The starting design is a 68-residue minibinder that sits against its target, a cupin type-2 domain-containing protein, using a strand and a helix.

Target sequence: MTELLSTQRTYDAESLVRFSNEKAIVTEIAITPHSSIAVWGVRPGQQVPAHTHPDGQDTWIMVRGELTYYLGDGQKKVISAGQIDVAEPLQVHGAINEGTEDAVFLSIYSAPTLKVIPATP

Starting design: MRVIIDVKMSREKLEELLEELEEPMKPFEVMQTVLDFVDENYLPDATTWYELIFERDENGLWRLVKVN

Computed backbone of the complex, before any changes:
């Protein structure tokens, strides 16, 4: 008897994403010993607060909509569908939806331990 | 996978955060819960760092196992 949650290898992010009127919602897609992949639903006004990962890279891939991305040191950039941001270890990242439409992005965290340090935008 | 989050806050706020972390959850749900709490409860005079360590339980969810 297998203890695996799923043998699935392909996923549809738009089918998996969830939203809340209360806060941004993350839906885990795959968790392996080497990485974690999730899809995020972010309604207008919601955010993923600024933070860093000391030991891992975090790659955010915009699927739908726009987010104002925190880059650290007060720097911000609007990232929209099709664009990709790569936060290397210790690079500040986070985002807020300052638009009027729902936003969807994928995150791929690439390290065996998810270390997190809250940061200022 | 372990999840490890460093936070800076008063002991009173830590106790409140620990109550929100009583139920195990997925790794990024842990991260978002802690990040939202820190963002909502900013304390400019806090001087103490805590290290929150989570490990995967037998049900495939992450449970707080240690506070340093």
């Amino acid at each position: 008897m297998t203890e695996l949650l799923s043998t699935q290898r392909t996923y549809d992010a738009e089918s998996l994403v969830r939203f809340s009127n209360e806060k941004a919602i993350v839906t885990e897609i795959a968790i392996t010993p080497h990485s974690s992949i999730a899809v995020w639903g972010v309604r207008p006004g919601q955010q993923v607060p600024a933070h860093t990962h000391p030991d891992g890279q975090d790659t955010w891939i915009m699927v739908r909509g726009e987010l104002t991305y925190y880059l650290g040191d007060g720097q911000k950039k609007v990232i929209s569908a099709g664009q990709i941001d790569v936060a290397e270890p210790l690079q500040v990242h986070g985002a807020i939806n300052e638009g009027t439409e729902d936003a969807v992005f994928l995150s791929i965290y690439s390290a065996p331990t998810l270390k997190v340090i809250p940061a200022t935008p | 996978m372990r999840v490890i989050i460093d936070v800076k806050m008063s002991r009173e706020k830590l106790e409140e955060l620990l109550e929100e972390l009583e139920e195990p959850m997925k790794p990024f749900e842990v991260m978002q819960t802690v990040l939202d709490f820190v963002d909502e409860n900013y304390l400019p005079d806090a001087t103490t760092w805590y290290e929150l360590i989570f490990e995967r339980d037998e049900n495939g969810l992450w449970r707080l196992v240690k506070v340093n």

The binder's first strand and the loop before it form backbone hydrogen bonds with target Leu114 and Val116. Its second helix lays Phe28, Met31, Gln32 and Leu35 across a largely nonpolar surface around target Trp40.

All structures here are computed, and each effect on binding is a judgment from a model's assessment of the predicted interface, not a measurement. Each trial makes one swap in the baseline, the best binder design so far.

Trial 1. What does threonine in place of Asp39, in the second helix, do?

Result: Predicted binding is greatly reduced. Asp39 hydrogen-bonds to target Gln47 and rests against target Pro49, whereas threonine only grazes them. Its hydroxyl probably cannot reach as far as the carboxylate does.

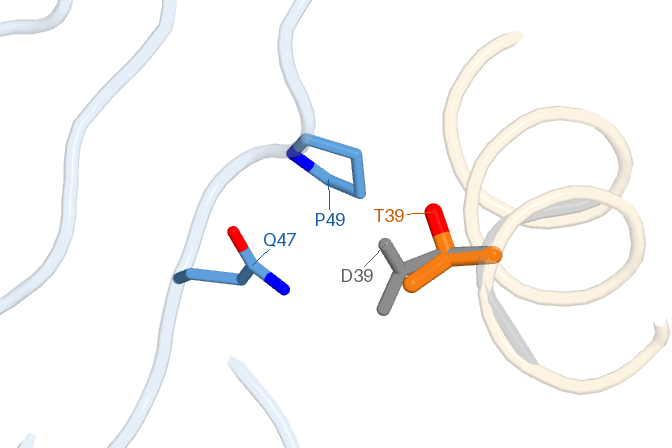
Threonine in place of Asp39 near target Gln47 and Pro49, with the old side chain gray, the new one orange and target residues blue. Here and below, any dashes link polar atoms that lie close in one sampled model; a bond that most other predictions lack is treated as absent in the text.

Trial 2. How does valine in place of Arg56, in the second strand, fare?

Result: The variant is predicted to bind far worse. Arg56 has no consistent contact with the target, yet with valine the binder cannot be placed reliably. The contacts do not explain this; an effect on the binder's own fold is one possibility.

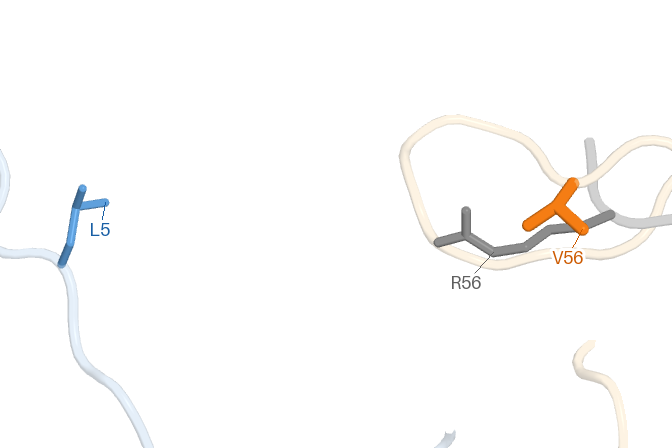
Valine in place of Arg56, shown with target Leu5.

Trial 3. What happens with tyrosine in place of Met31, in the second helix?

Result: Predicted affinity falls sharply. Met31 fits among target Trp40, His51 and Val116, and the tyrosine variant has no dependable binding arrangement. A flexible methionine can likely follow a space that a rigid ring with a polar tip cannot.

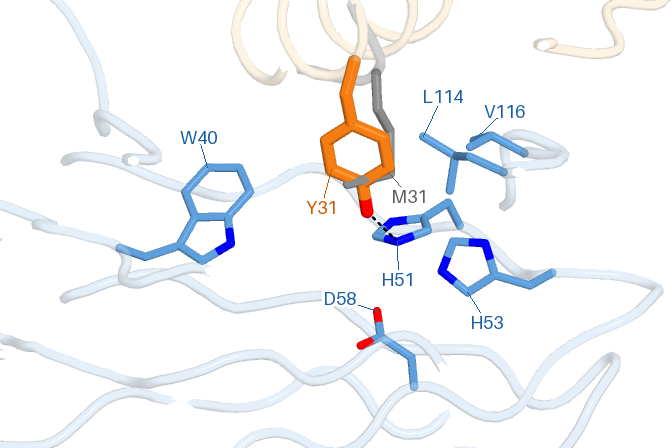
Tyrosine in place of Met31, among target Trp40, His51 and Val116.

Trial 4. What follows from glutamate in place of Val3, in the first strand?

Result: The swap is computed to be strongly unfavorable. Val3 lies against target Leu114, and with glutamate the binder's position becomes uncertain. A charge is a poor partner for leucine, and glutamate also favors strands less than valine does, so both effects may contribute.

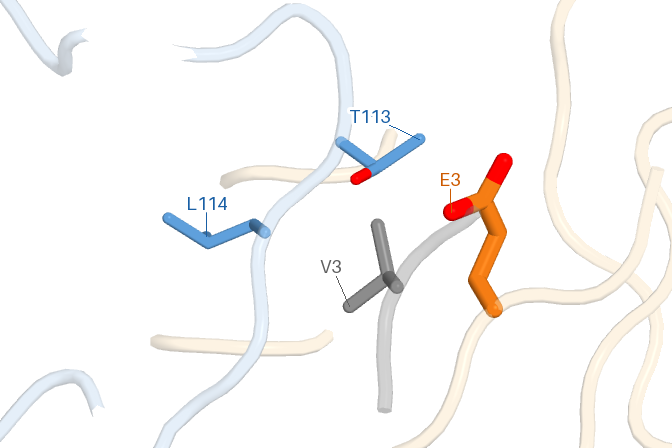
Glutamate in place of Val3, beside target Thr113 and Leu114.

Trial 5. What about alanine in place of Ile4, next along that strand?

Result: Predicted binding is much reduced. Ile4 touches target Thr113 and Lys115 while its backbone bonds to target Leu114 and Val116; alanine merely brushes that lysine. Binder Arg2 and Asp6 lose their backbone bonds too, and new contacts with target Thr113 and Val26 do not compensate. The large, branched side chain appears to hold the whole strand pairing in position.

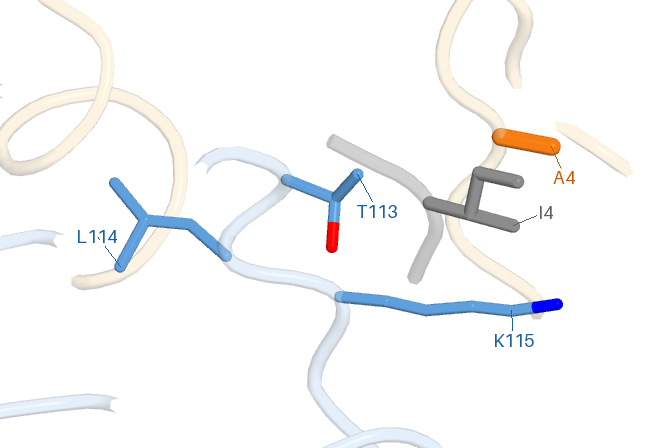
Alanine in place of Ile4, beside target Thr113, Leu114 and Lys115.

Trial 6. What is the effect of glutamate in place of Arg2, in the opening loop?

Result: This design is predicted to bind worse. The backbone hydrogen bond to target Leu114 survives, so the contacts give no explanation. The reversal from positive to negative charge may be responsible.

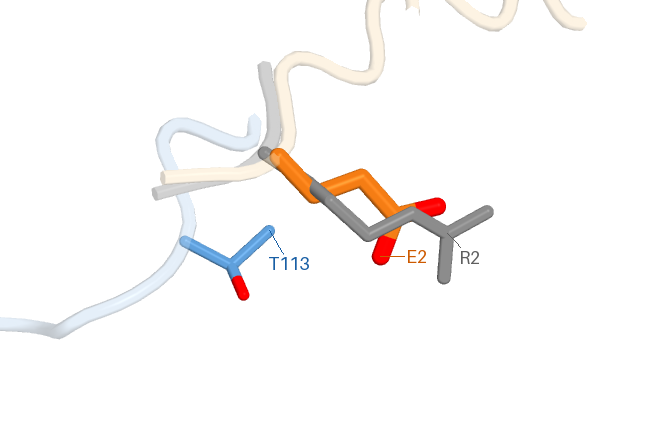
Glutamate in place of Arg2, near target Thr113.

Trial 7. How does the design respond to proline in place of Leu35, in the second helix?

Result: Predicted affinity falls steeply. Leu35 nestles among target Pro49, His51, Val116 and Pro118, but no trustworthy complex emerges with proline. Proline lacks the backbone NH that a helix uses for hydrogen bonding, so it probably distorts the helix as well as removing leucine's bulk.

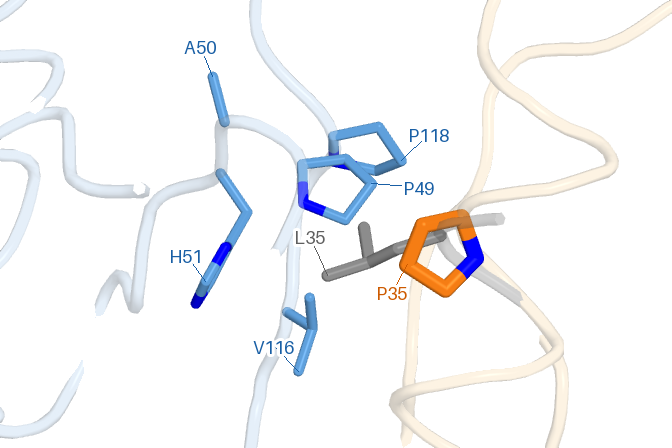
Proline in place of Leu35, overlaid on the baseline's pose near target Pro49, His51, Val116 and Pro118.

Trial 8. What does phenylalanine in place of Met1, at the start of the chain, do?

Result: The swap is computed to be unfavorable. The ring keeps methionine's contacts with target Tyr109 and Leu114 and adds target Ile31, Ser36 and Pro112. Those gains do not account for the outcome, and they show that touching more of the target need not mean a better fit.

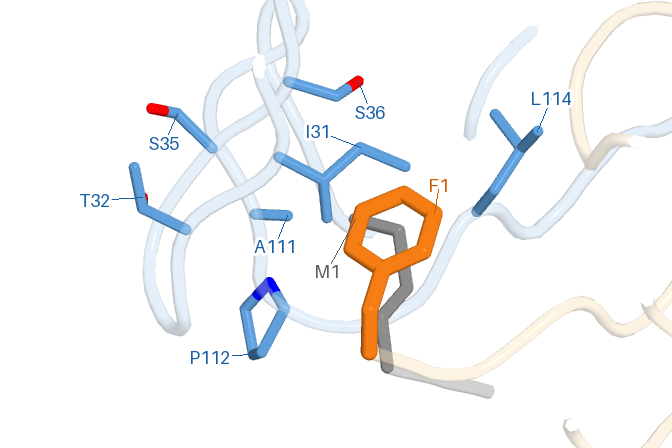
Phenylalanine in place of Met1, near target Ile31, Ser36, Pro112 and Leu114.

Trial 9. What happens with histidine in place of Phe28, in the second helix?

Result: The variant is predicted to bind much worse. Phe28 sits among target Val26, Ser36, Trp40, Tyr109 and Leu114, while histidine leaves the binder without a well-defined placement. A smaller, more polar ring seems ill suited to this mostly hydrophobic patch.

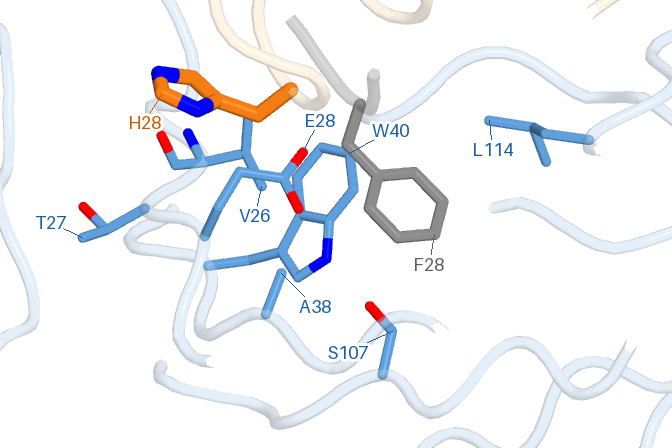
Histidine in place of Phe28, overlaid on the baseline's pose near target Val26, Trp40 and Leu114.

Trial 10. How does leucine in place of Gln32, one helical turn along, fare?

Result: Predicted affinity rises sharply. Gln32 leans on target Trp40; leucine keeps that contact and also reaches target Ala24 and Val48. All are nonpolar, so a hydrocarbon side chain probably suits them better than an amide, which gives up contact with water when buried. Binder Pro27 also gains a contact with target Glu28. Leu32 is carried forward in the new baseline.

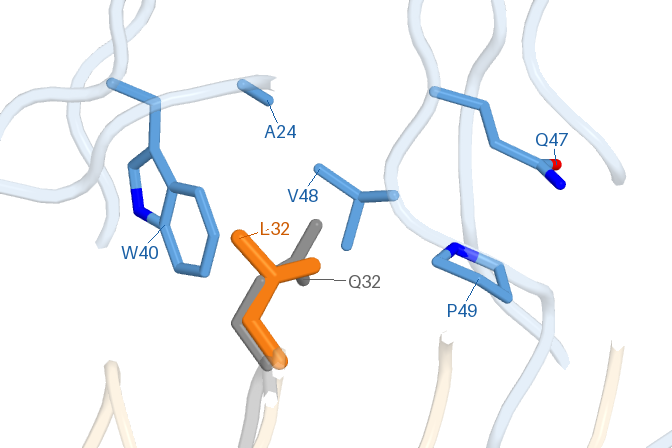
Leucine in place of Gln32, among target Ala24, Trp40 and Val48.

Trial 11. What follows from threonine in place of Asp36, in the same helix?

Result: Predicted binding is reduced relative to the Leu32 baseline. Asp36 skims target Lys23, Gln47 and Pro49, and threonine skims only the proline, although binder Met31 and Leu35 gain contacts. The cost may come from losing a weak attraction to the lysine, or from threonine's poorer fit in helices.

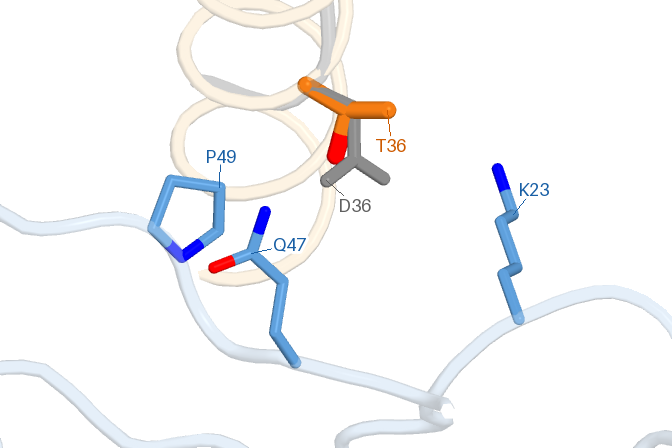
Threonine in place of Asp36, near target Lys23, Gln47 and Pro49.

Trial 12. What about lysine in place of Arg2, in the opening loop?

Result: Predicted binding is essentially unchanged. The backbone bond to target Leu114 persists. Unlike glutamate, lysine preserves a long, positively charged side chain, which may be why it is tolerated. The baseline keeps Arg2.

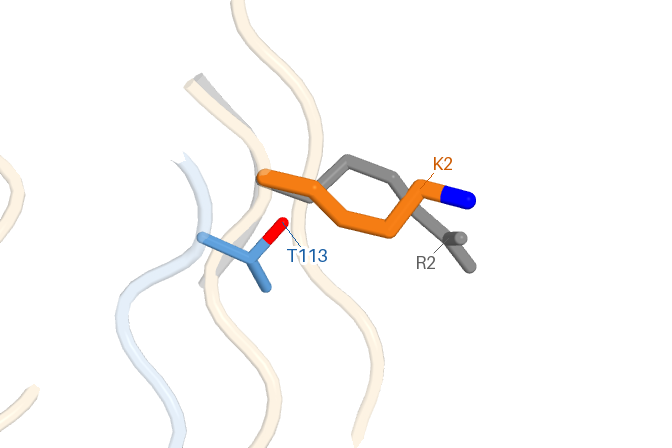
Lysine in place of Arg2, near target Thr113.

Trial 13. What is the effect of lysine in place of Leu35, in the second helix?

Result: The swap is computed to be highly unfavorable. In this baseline Leu35 meets target Pro49, His51 and Pro118, and with lysine the modelled complex is unreliable. Lysine is comfortable in helices, so the likelier problem is burying a charge where leucine made nonpolar contacts.

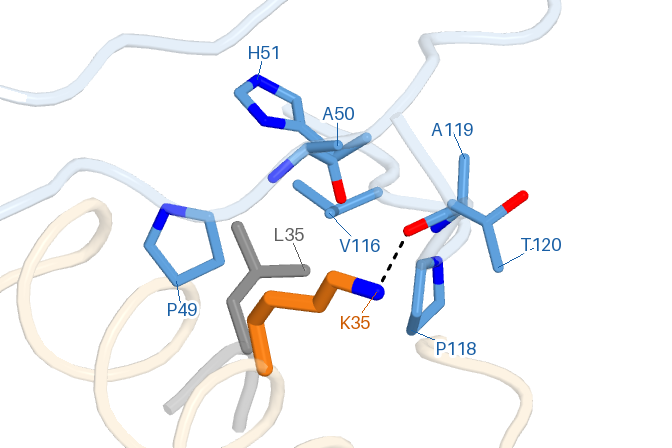
Lysine in place of Leu35, near target Pro49, His51 and Pro118.

Trial 14. What does tryptophan in place of Phe28, in the same helix, do?

Result: Predicted affinity falls a long way. Tryptophan still touches target Val26, Trp40 and Leu114 and adds target Ala38. However, it loses target Ser36 and Glu28, including a backbone hydrogen bond to that glutamate, and binder Lys26 loses the glutamate too. Together with the histidine trial, this suggests a site matched to phenylalanine in both size and polarity.

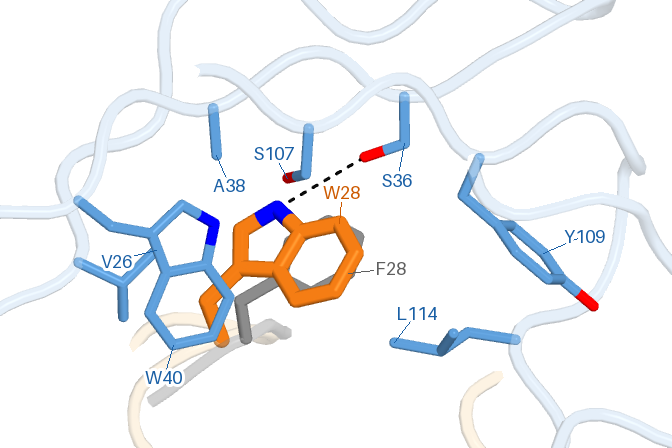
Tryptophan in place of Phe28, among target Val26, Ala38, Trp40 and Leu114.

Trial 15. How does histidine in place of Lys26, in the loop before the second helix, fare?

Result: This variant is predicted to bind far worse. Both side chains touch target Glu28, so contact alone does not explain the difference. Histidine is shorter and mostly uncharged at neutral pH, and probably loses lysine's attraction to the carboxylate.

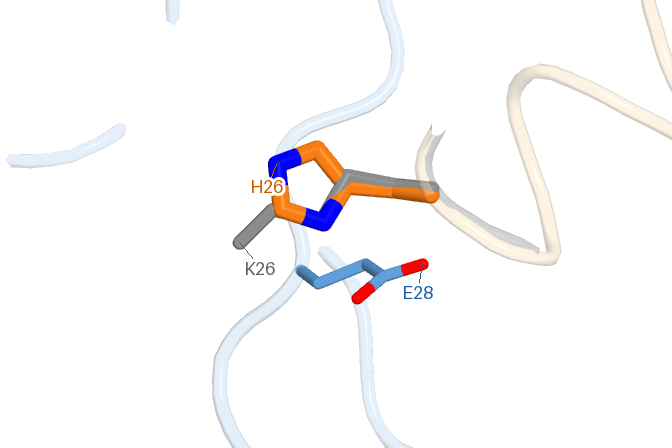
Histidine in place of Lys26, beside target Glu28.

Trial 16. What happens with glutamine in place of Leu35, in the second helix?

Result: Predicted binding is greatly reduced. Leucine's fit against target Pro49, His51 and Pro118 gives way to an uncertain docking. Glutamine is neither charged nor a helix breaker, so the common failing of proline, lysine and glutamine here appears to be the loss of leucine's hydrophobic bulk.

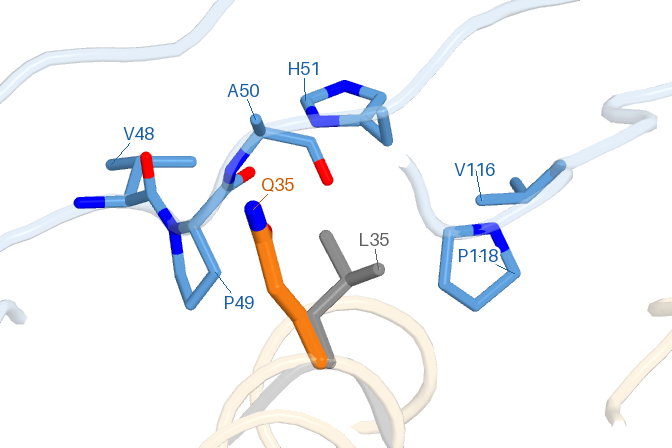
Glutamine in place of Leu35, overlaid on the baseline's pose near target Pro49, His51 and Pro118.

Trial 17. How does the design respond to tyrosine in place of Arg2, in the opening loop?

Result: The swap is computed to be very unfavorable. The backbone bond to target Leu114 remains and binder Phe28 gains target Ala38, so the contacts leave the drop unexplained. The glutamate, lysine and tyrosine variants together suggest a preference for a flexible, positive side chain.

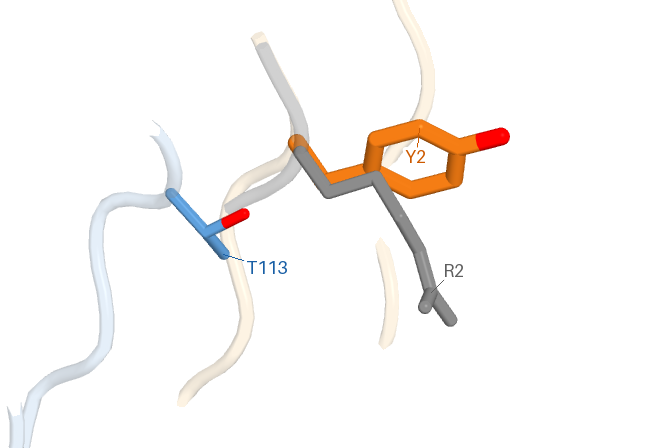
Tyrosine in place of Arg2, near target Thr113.

Trial 18. What follows from alanine in place of Trp62, in the third strand?

Result: Predicted binding is improved. Trp62 only grazes target Ile31, and alanine makes no lasting contact. Elsewhere, binder Arg2 gains target Thr113 and binder Met31 gains target Leu114, while binder Pro27 and Phe28 let go of target Glu28. Removing a bulky ring at the rim may let the binder settle differently, though the contacts do not establish a cause. Ala62 joins the baseline.

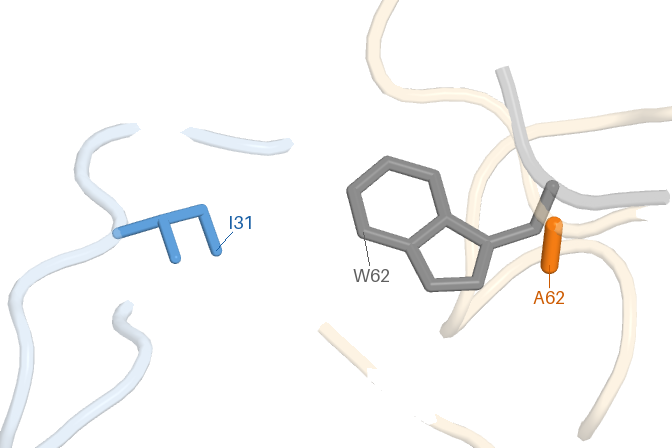
Alanine in place of Trp62, near target Ile31.

The best design overall has leucine in place of Gln32 and alanine in place of Trp62. It is predicted to bind far better than the starting design, and its interface is modelled with confidence.

Final design: MRVIIDVKMSREKLEELLEELEEPMKPFEVMLTVLDFVDENYLPDATTWYELIFERDENGLARLVKVN

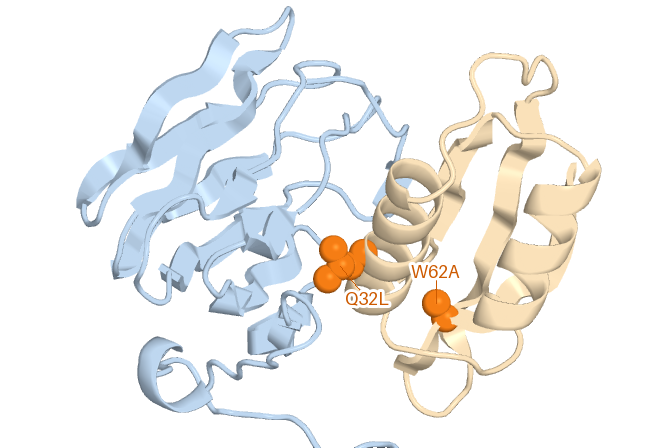
The whole final complex, with the target pale blue, the binder pale orange, and binder Leu32 and Ala62 as orange spheres.

The predictions favor a binder that pairs a strand with the backbone of target Leu114 and Val116, supported by branched, nonpolar side chains at binder positions 3 and 4. They also favor a closely fitted hydrophobic helix face: phenylalanine at 28, flexible methionine at 31, leucine at 32 against target Ala24, Trp40 and Val48, and leucine at 35 against target Pro49, His51 and Pro118.

Around that core, the preferred binder residues are Lys26, which forms a salt bridge with target Glu28 in the final model, and Asp39, which hydrogen-bonds to target Gln47. The predictions also lean toward Met1, arginine or lysine at 2, Asp36, Arg56 and a small residue at 62. They argue against trimming or charging the strand's nonpolar side chains, putting polar groups or proline on the helix's hydrophobic face, and introducing bulkier aromatic side chains at binder positions 1, 2, 28 or 31.